# Mutations in a minibinder against an HTH hxlR-type domain-containing protein

Target, an HTH hxlR-type domain-containing protein: MKQCQSFQCPVEATLQLIGGKYKTLILWHLIGKTLRFNELSKLITSATPKMLTQQLRELEDNGLINRTVYPVVPPKVEYALTDFGKTIIPILESMCSWGTDYLEKNNNTAPICPSMLNKESI

Starting binder: GPDFTNPETPEEAREGIAYRDMEYEEKLREYRRERRRLKREGASEDEIDMAKFYFEKDAENIQAAKEILEKKLKALQ

Computed backbone of the complex, before any changes:
């Protein structure tokens, strides 16, 4: 997917890069982690393998994640945030905080975000 | 299994590259067998397409590993 070079609003630029359910969730789970495809698939069970593959390709094409191949047998393929991708972390943390507050105020059982759980569990 | 990550000679790099070609052919044969079985059993187009998807994913990874070894071979020559 080609990156759009013309935006009416800076928020639109952000949405072009990380918009949609699966891209945001992929970036979230890669905070501080290097993961293989199957590990991401287990964390984002609502995405089909084809959808996950396409989303990862788009994130890689836009420079937000690295795909690293090790020529062992069978090949090992890993994904991690780039330095550019890491600059999005504060946005992801704000989304998690807002979503947690929203779920609690609506009398829902809020799922614990993995990063928030790790920080609170220390 | 074999580990071709750090070939020290051109021959070692060539052995790794040849192994990738063999690995690809094995995956292709496995996929062709699975596709024929699925068609004979009347599987849906989605099931057949998923078998193709996983083969293509394996093939892409094998090709990427082969390309890494080809670069290492050039560096050793």
């Amino acid at each position: 997917m080609k990156q759009c070079q013309s935006f009416q609003c800076p928020v639109e630029a952000t949405l072009q890069l990380i918009g949609g359910k699966y891209k945001t969730l992929i970036l979230w789970h890669l905070i501080g982690k290097t993961l293989r495809f199957n590990e991401l698939s287990k964390l984002i069970t609502s995405a089909t393998p084809k959808m996950l593959t396409q989303q990862l390709r788009e994130l890689e094409d836009n420079g937000l994640i690295n795909r690293t191949v090790y020529p062992v047998v069978p090949p090992k393929v890993e994904y991690a945030l780039t330095d550019f991708g890491k600059t999005i972390i504060p946005i992801l943390e704000s989304m998690c905080s807002w979503g947690t507050d929203y779920l609690e105020k609506n009398n829902n059982t809020a799922p614990i975000c993995p990063s928030m759980l790790n920080k609170e569990s220390i | 299994g074999p580990d071709f990550t750090n070939p020290e000679t051109p021959e070692e790099a060539r052995e790794g590259i040849a192994y990738r070609d063999m690995e690809y052919e094995e995956k292709l044969r496995e996929y062709r067998r699975e596709r024929r079985r699925l068609k004979r059993e009347g599987a849906s187009e989605d099931e057949i397409d998923m078998a193709k998807f996983y083969f293509e994913k394996d093939a892409e990874n094998i090709q990427a590993a082969k390309e890494i070894l080809e670069k290492k071979l050039k560096a050793l020559q």

All complexes were modeled and all binding outcomes predicted from them, not measured.

## Round 1: F4M+I68M

On this prediction, F4M+I68M made binding much weaker. Binder Phe4, in the N-terminal loop, had rested on target Val73, and binder Ile68, in helix 2, on target Val69 and Pro71. The variant could not be placed reliably and was dropped. Flexible methionines may have fitted these nonpolar patches less well, although neither mutation was tested alone.

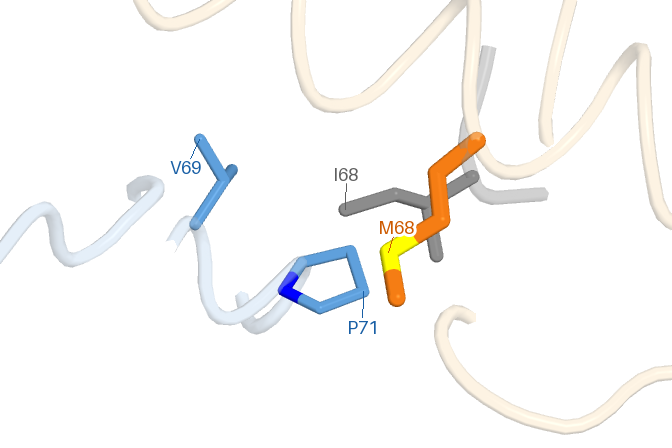
I68M beside target Val69 and Pro71, with the old side chain gray, the new one orange and target residues blue. These views use one predicted model apiece and draw its polar contacts as dashes; the discussion ignores those that don't recur across predictions.

## Round 2: T5A+A64D

Bearing T5A+A64D, the binder was predicted to bind more strongly. In helix 2, Asp64 kept alanine's contact with target Val69 and added a salt bridge to target Arg67. Loop residue Ala5 settled against target Pro71, which threonine had only grazed. Binder Pro2 lost contact with target Val73, and binder Arg20 stopped packing against Pro71. The new charge pair plausibly outweighed these losses, though its effect was not isolated. The variant became the running best.

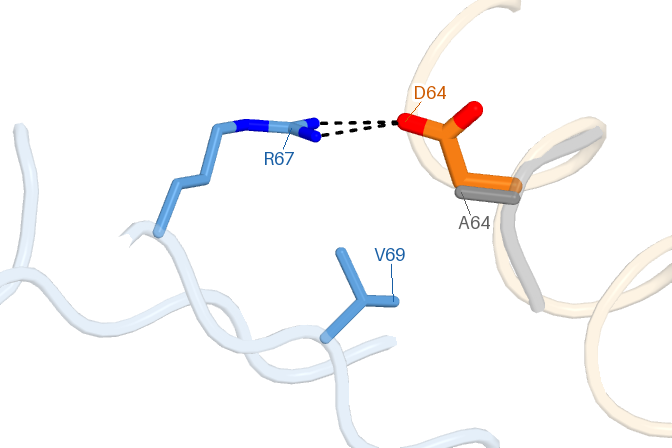
A64D with target Arg67 and Val69.

## Round 3: F4Y+A65E

Compared with the running best, F4Y+A65E was predicted to bind far more weakly. No dependable bound arrangement emerged, and the pair was discarded. Tyrosine preserved the type of ring that binder Phe4 had laid on target Val73. Glutamate was the more drastic change, putting bulk and charge where Ala65 of helix 2 had nestled against target Pro71 and Pro75, and was thus the likelier cause.

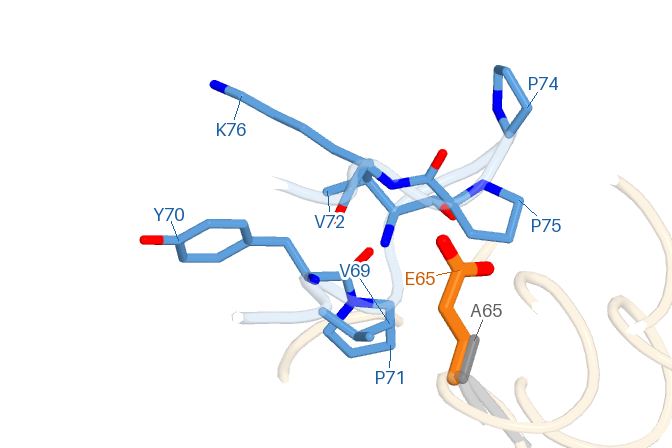
A65E, overlaid on the earlier design's pose, near target Val69 to Val72 and Pro74 to Lys76.

## Round 4: F53P

As a result of F53P, predicted affinity fell sharply. Binder Phe53 had lain against target Pro49 and Lys50, whereas the variant had no well-defined position on the target. Proline removed the aromatic surface and, lacking a backbone NH, probably also disturbed helix 2. Phe53 was retained.

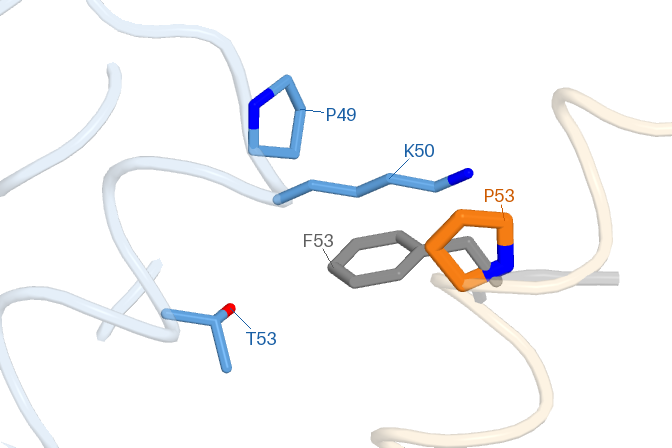
F53P, overlaid on the earlier design's pose, with target Pro49, Lys50 and Thr53.

## Round 5: R20H

R20H improved predicted binding to the target. Like arginine, His20 in helix 1 hydrogen-bonded to the backbone of target Pro71 and Val72, but it also packed against Pro71, Val73 and Pro75. Binder Glu23 gained contact with target Val73 and Pro74, while binder Tyr19 left Val73. The compact ring appeared to suit this proline- and valine-rich loop by combining polar bonding with a flat packing surface. R20H was carried forward.

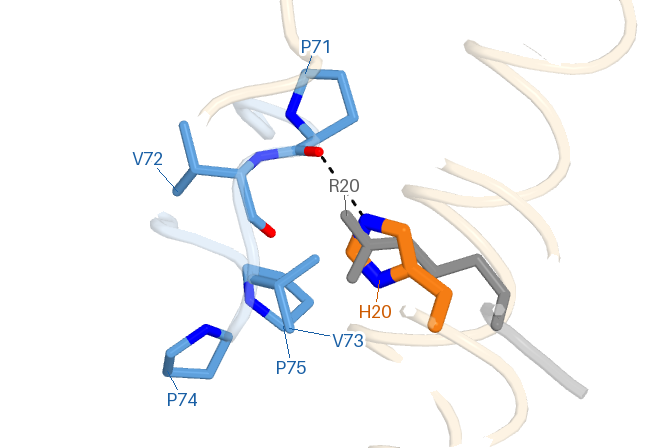
R20H beside the target loop from Pro71 to Pro75.

## Round 6: E23W+F53D

The prediction for E23W+F53D was a decline from the running best. Trp23 in helix 1 touched target Val73 and Pro74, as glutamate had, and found no new partner. Binder Asp53 stayed against target Pro49 and Lys50 but no longer reached Thr53, and formed no salt bridge with the lysine. This suggested that the site favored a broad ring over a complementary charge. Neither mutation was kept.

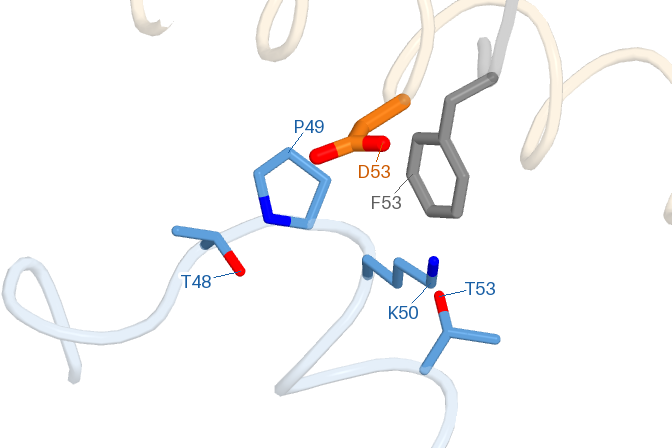
F53D with target Thr48, Pro49, Lys50 and Thr53.

## Round 7: K57L+I62H

In the model, K57L+I62H made binding much weaker. Both positions lay in helix 2. Binder Lys57 had extended to target Phe37, whereas the shorter leucine made no stable contact. His62 remained on target Pro75, like isoleucine before it. Binder His20, however, lost its packing on target Pro71 and Val73 and its bond to the Val72 backbone, while binder Tyr19 returned to Val73. The weakened hold on both Phe37 and the loop may have explained the decline, and the pair was rejected.

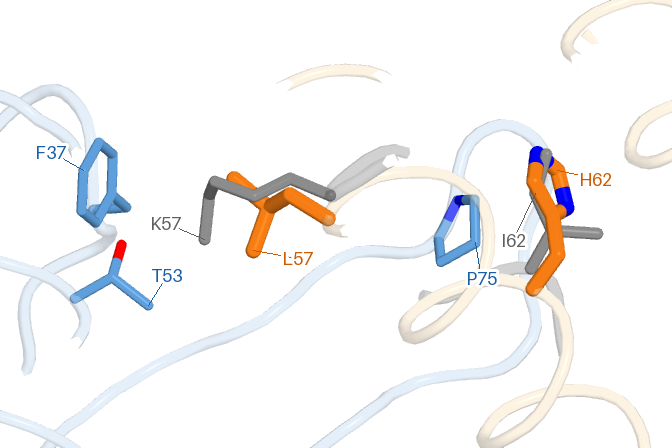
K57L+I62H with target Phe37, Thr53 and Pro75.

## Round 8: D49M+L69N

With D49M+L69N, the binder was expected to bind far less strongly. In helix 2, Asp49 had by then only brushed target Lys50, and methionine found no lasting partner. Binder Leu69 had covered target Pro71, which the polar asparagine scarcely reached. Binder His20 also lost its bond to the target Val72 backbone and its packing on Val73 and Pro75. Leucine may therefore have helped to seat the whole target loop. The running best was unchanged.

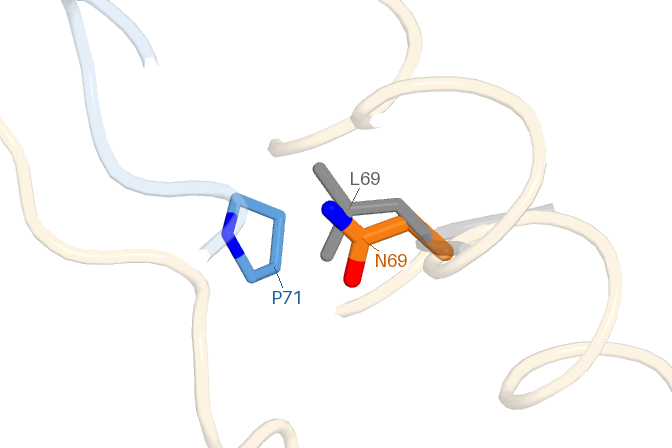
L69N beside target Pro71.

## Round 9: A5Y

Set against the running best, the A5Y variant was predicted to bind more weakly. Binder Tyr5 kept alanine's contact with target Pro71 and added one with Tyr70, so the contacts did not explain the decline. A bulky ring may have been awkward to accommodate in the binder's loop. Ala5 stayed.

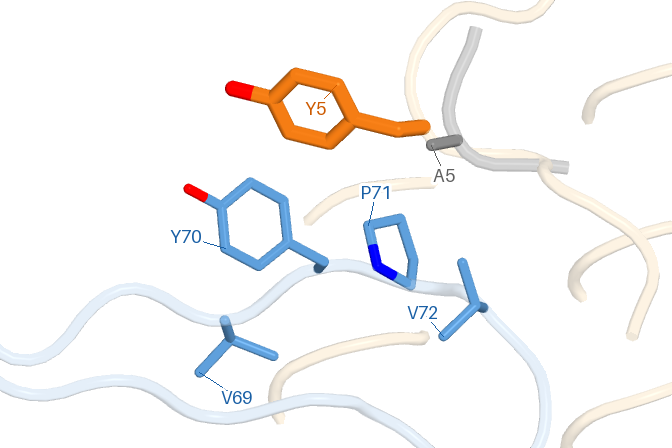
A5Y near target Val69, Tyr70, Pro71 and Val72.

## Round 10: G1K

After G1K, predicted affinity essentially held. The binder's N-terminal glycine had only skimmed target Val73, and lysine formed no persistent contact. The added charge apparently had nothing to engage, and the mutation was not adopted.

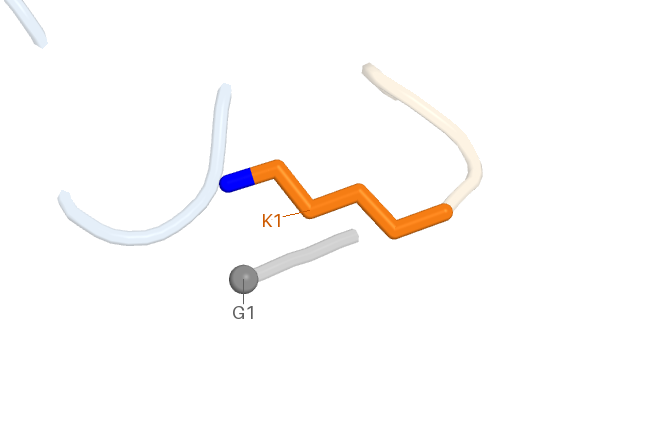
G1K, with the old binder overlaid on the new pose and no target residue near enough to be drawn.

## Round 11: A5W+F53L

A5W+F53L severely impaired predicted binding. Binder Trp5 touched target Pro71, just as alanine had. Binder Leu53 retained only target Lys50, giving up Pro49 and Thr53, which suggested that hydrophobicity could not substitute for the breadth of a ring. Because tyrosine at binder position 5 had been unfavorable by itself, tryptophan may have contributed too. Both mutations were discarded.

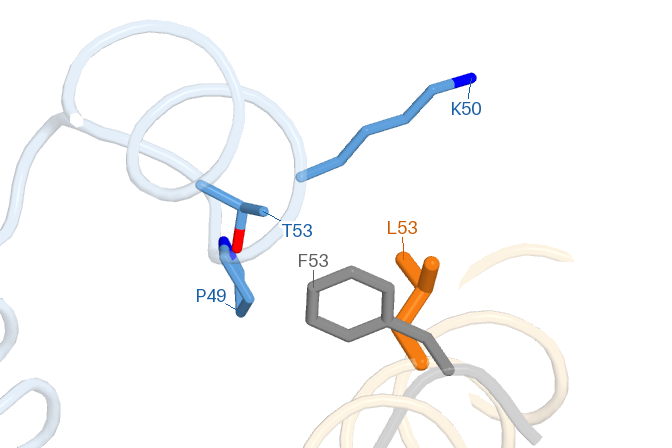
F53L with target Pro49, Lys50 and Thr53.

## Round 12: A5T+Y54W

The computed outcome for A5T+Y54W was an improvement over the running best. In helix 2, Trp54 kept tyrosine's contact with target Pro49 and also reached Phe37. The restored binder Thr5 lay against target Pro71. Nearby, binder Pro2 regained target Val73, and binder Phe4 formed a backbone-to-backbone hydrogen bond with Pro71. Binder Lys57 gained a hydrogen bond to target Thr53, while binder His20 lost its bond to the Pro71 backbone and binder Met50 left target Pro49. The larger indole and the closer loop pairing could each have helped, and both mutations were carried forward.

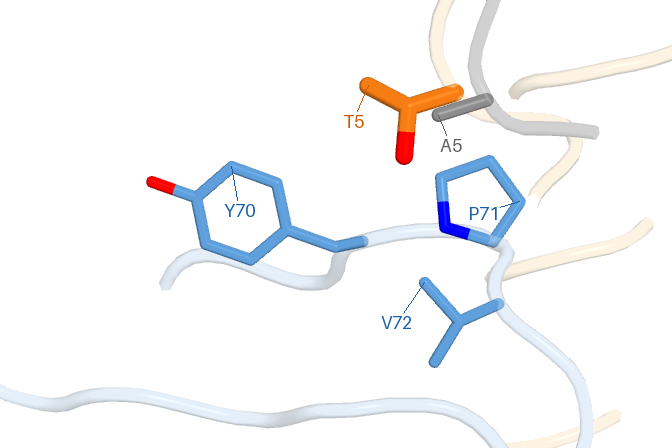
A5T near target Tyr70, Pro71 and Val72.

## Round 13: G1P

On this prediction, G1P made binding no appreciably different. Binder Pro1, like glycine, was only in marginal contact with target Val73. Together with G1K, this suggested that the first residue contributed little to the interface. Gly1 was retained.

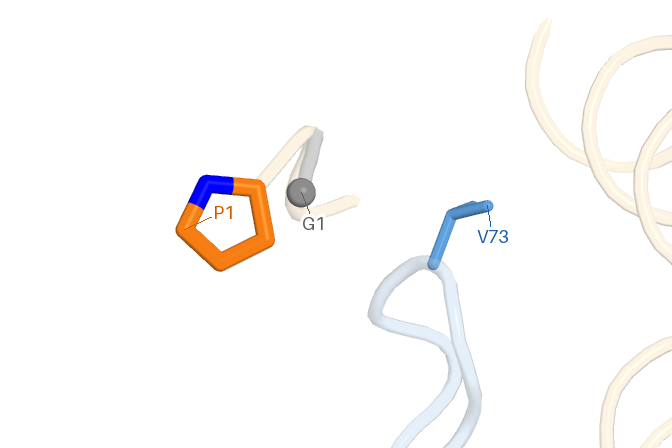
G1P near target Val73.

## Round 14: F53N+I68L

Carrying F53N+I68L, the binder was predicted to bind much less strongly. The model settled on no convincing complex, and the pair was dropped. Asparagine removed the binder ring that had spanned target Pro49, Lys50 and Thr53, while leucine altered the branching of the side chain on target Val69 and Pro71. Earlier results cast suspicion on the loss of the ring, but the other replacement of binder Ile68 had also accompanied a steep decline.

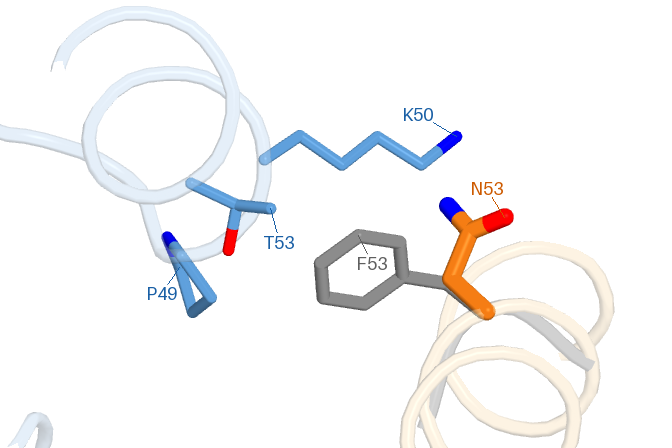
F53N, overlaid on the earlier design's pose, with target Pro49, Lys50 and Thr53.

## Round 15: T5S+N61D

The T5S+N61D variant and the running best were predicted to bind about equally. Binder Ser5 preserved the contact with target Pro71. In helix 2, Asp61 turned asparagine's hydrogen bond with target Arg67 into a salt bridge and still touched Pro75 and Val77, but binder Lys57 lost its bond to target Thr53. With binder Asp64 already paired to Arg67, another carboxylate may have had little to add. The pair was not adopted.

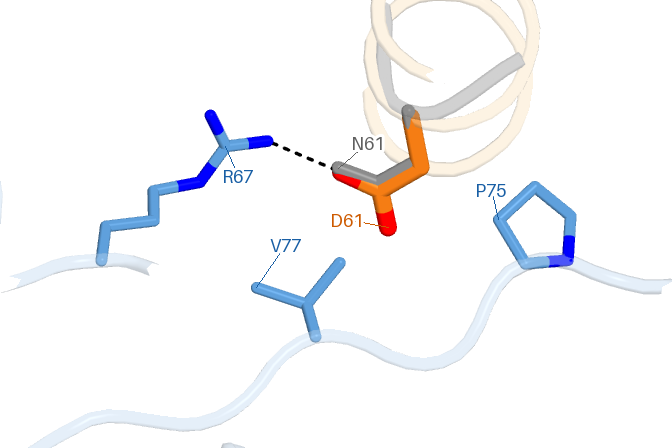
N61D with target Arg67, Pro75 and Val77.

## Round 16: F4Y+F53Y

With F4Y+F53Y, predicted affinity decreased. Binder Tyr4 reproduced phenylalanine's backbone bond to target Pro71 and its packing on Val73. Binder Tyr53 stayed on target Pro49 and Lys50 but hydrogen-bonded to Thr53 in place of packing against it. That bond may not have repaid the cost of removing water from the hydroxyl. Both phenylalanines were kept.

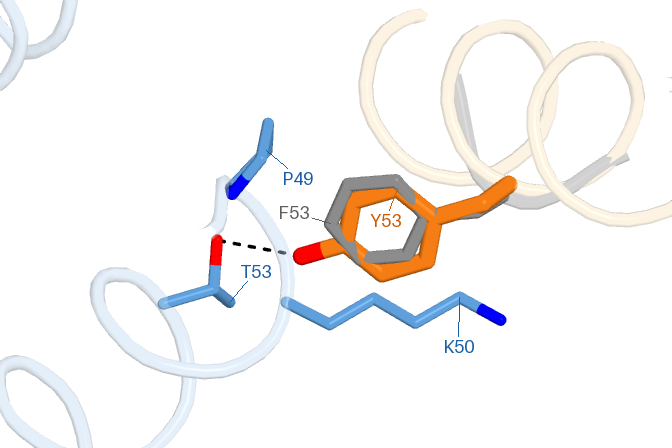
F53Y with target Pro49, Lys50 and Thr53.

## Round 17: E60Y+A65M

E60Y+A65M greatly impaired modeled binding. No trustworthy pose was obtained, and the variant was rejected. In helix 2, tyrosine removed the charge that had paired binder Glu60 with target Arg57, and methionine enlarged binder Ala65 where it had met target Pro71 and Pro75. Either could have been responsible, although the parallel with A65E suggested that position 65 had little spare room.

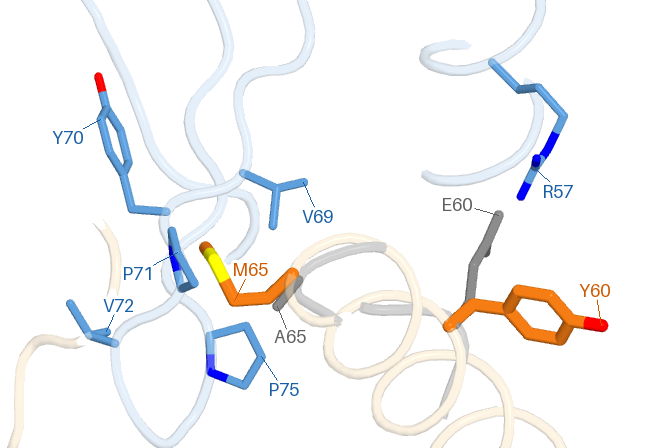
E60Y+A65M, overlaid on the earlier design's pose, with target Arg57, Val69 to Val72 and Pro75.

## Round 18: F4Y+F53W

The prediction for F4Y+F53W showed no real departure from the running best. Binder Tyr4 again kept the contacts with target Pro71 and Val73, and binder Trp53 packed against target Pro49, Lys50 and Thr53 as phenylalanine had. Since this variant differed from that of round 16 only at position 53, tryptophan was predicted to suit the site better than tyrosine, perhaps because it preserved the packing on Thr53. The running best was left unchanged.

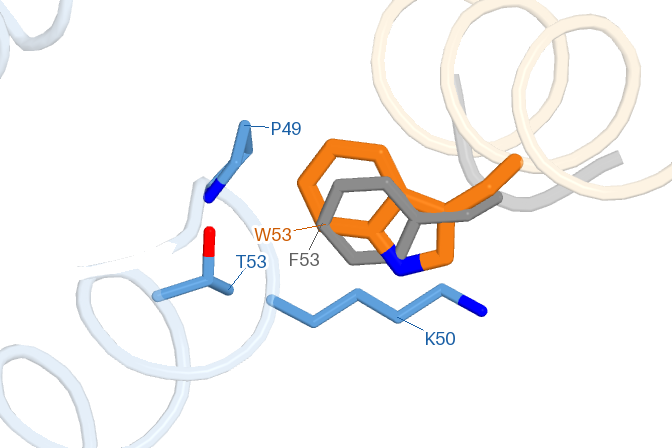
F53W with target Pro49, Lys50 and Thr53.

## The overall best design and what the predictions favored

The best design came from round 12 and carried R20H+Y54W+A64D, with position 5 back at its original threonine. It was predicted to bind far more strongly than the starting binder, through a confidently modeled interface.

Final binder: GPDFTNPETPEEAREGIAYHDMEYEEKLREYRRERRRLKREGASEDEIDMAKFWFEKDAENIQDAKEILEKKLKALQ

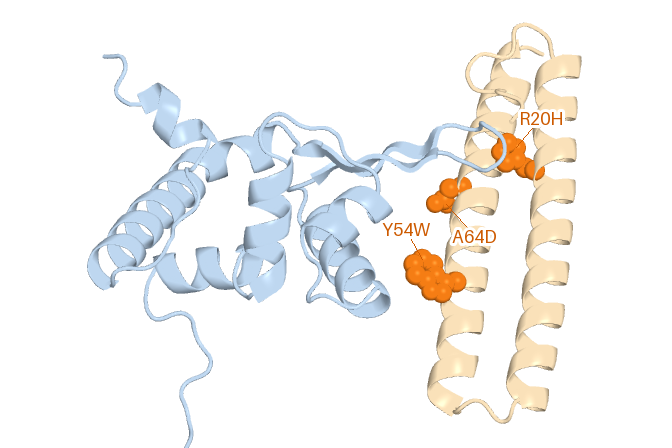
The final complex, with the target pale blue, the binder pale orange and side chains differing from the start shown as orange spheres.

The predictions favored a close, largely nonpolar fit around the target loop from Pro71 to Pro75, supported by hydrogen bonds to its backbone. On the binder, this meant histidine at position 20, an aromatic ring at 4, a small residue at 5, alanine at 65, and aliphatic Ile62, Ile68 and Leu69. On the target's helical patch of Phe37, Pro49, Lys50 and Thr53, they favored phenylalanine or tryptophan at binder position 53, tryptophan at 54 and the long Lys57. The target's arginines were met by binder acids, Arg57 by Glu60 and Arg67 by Asp64, with asparagine or aspartate acceptable at 61.

The changes to avoid, on these predictions, were loss of the ring at binder position 53, bulky aromatics at 5, larger residues at 65, and replacements that gave up the contacts of Lys57, Glu60, Ile68 or Leu69. Most of these preferences were inferred from paired mutations; only the benefit of R20H, the costs of F53P and A5Y, and the tolerance of position 1 were predicted from single changes.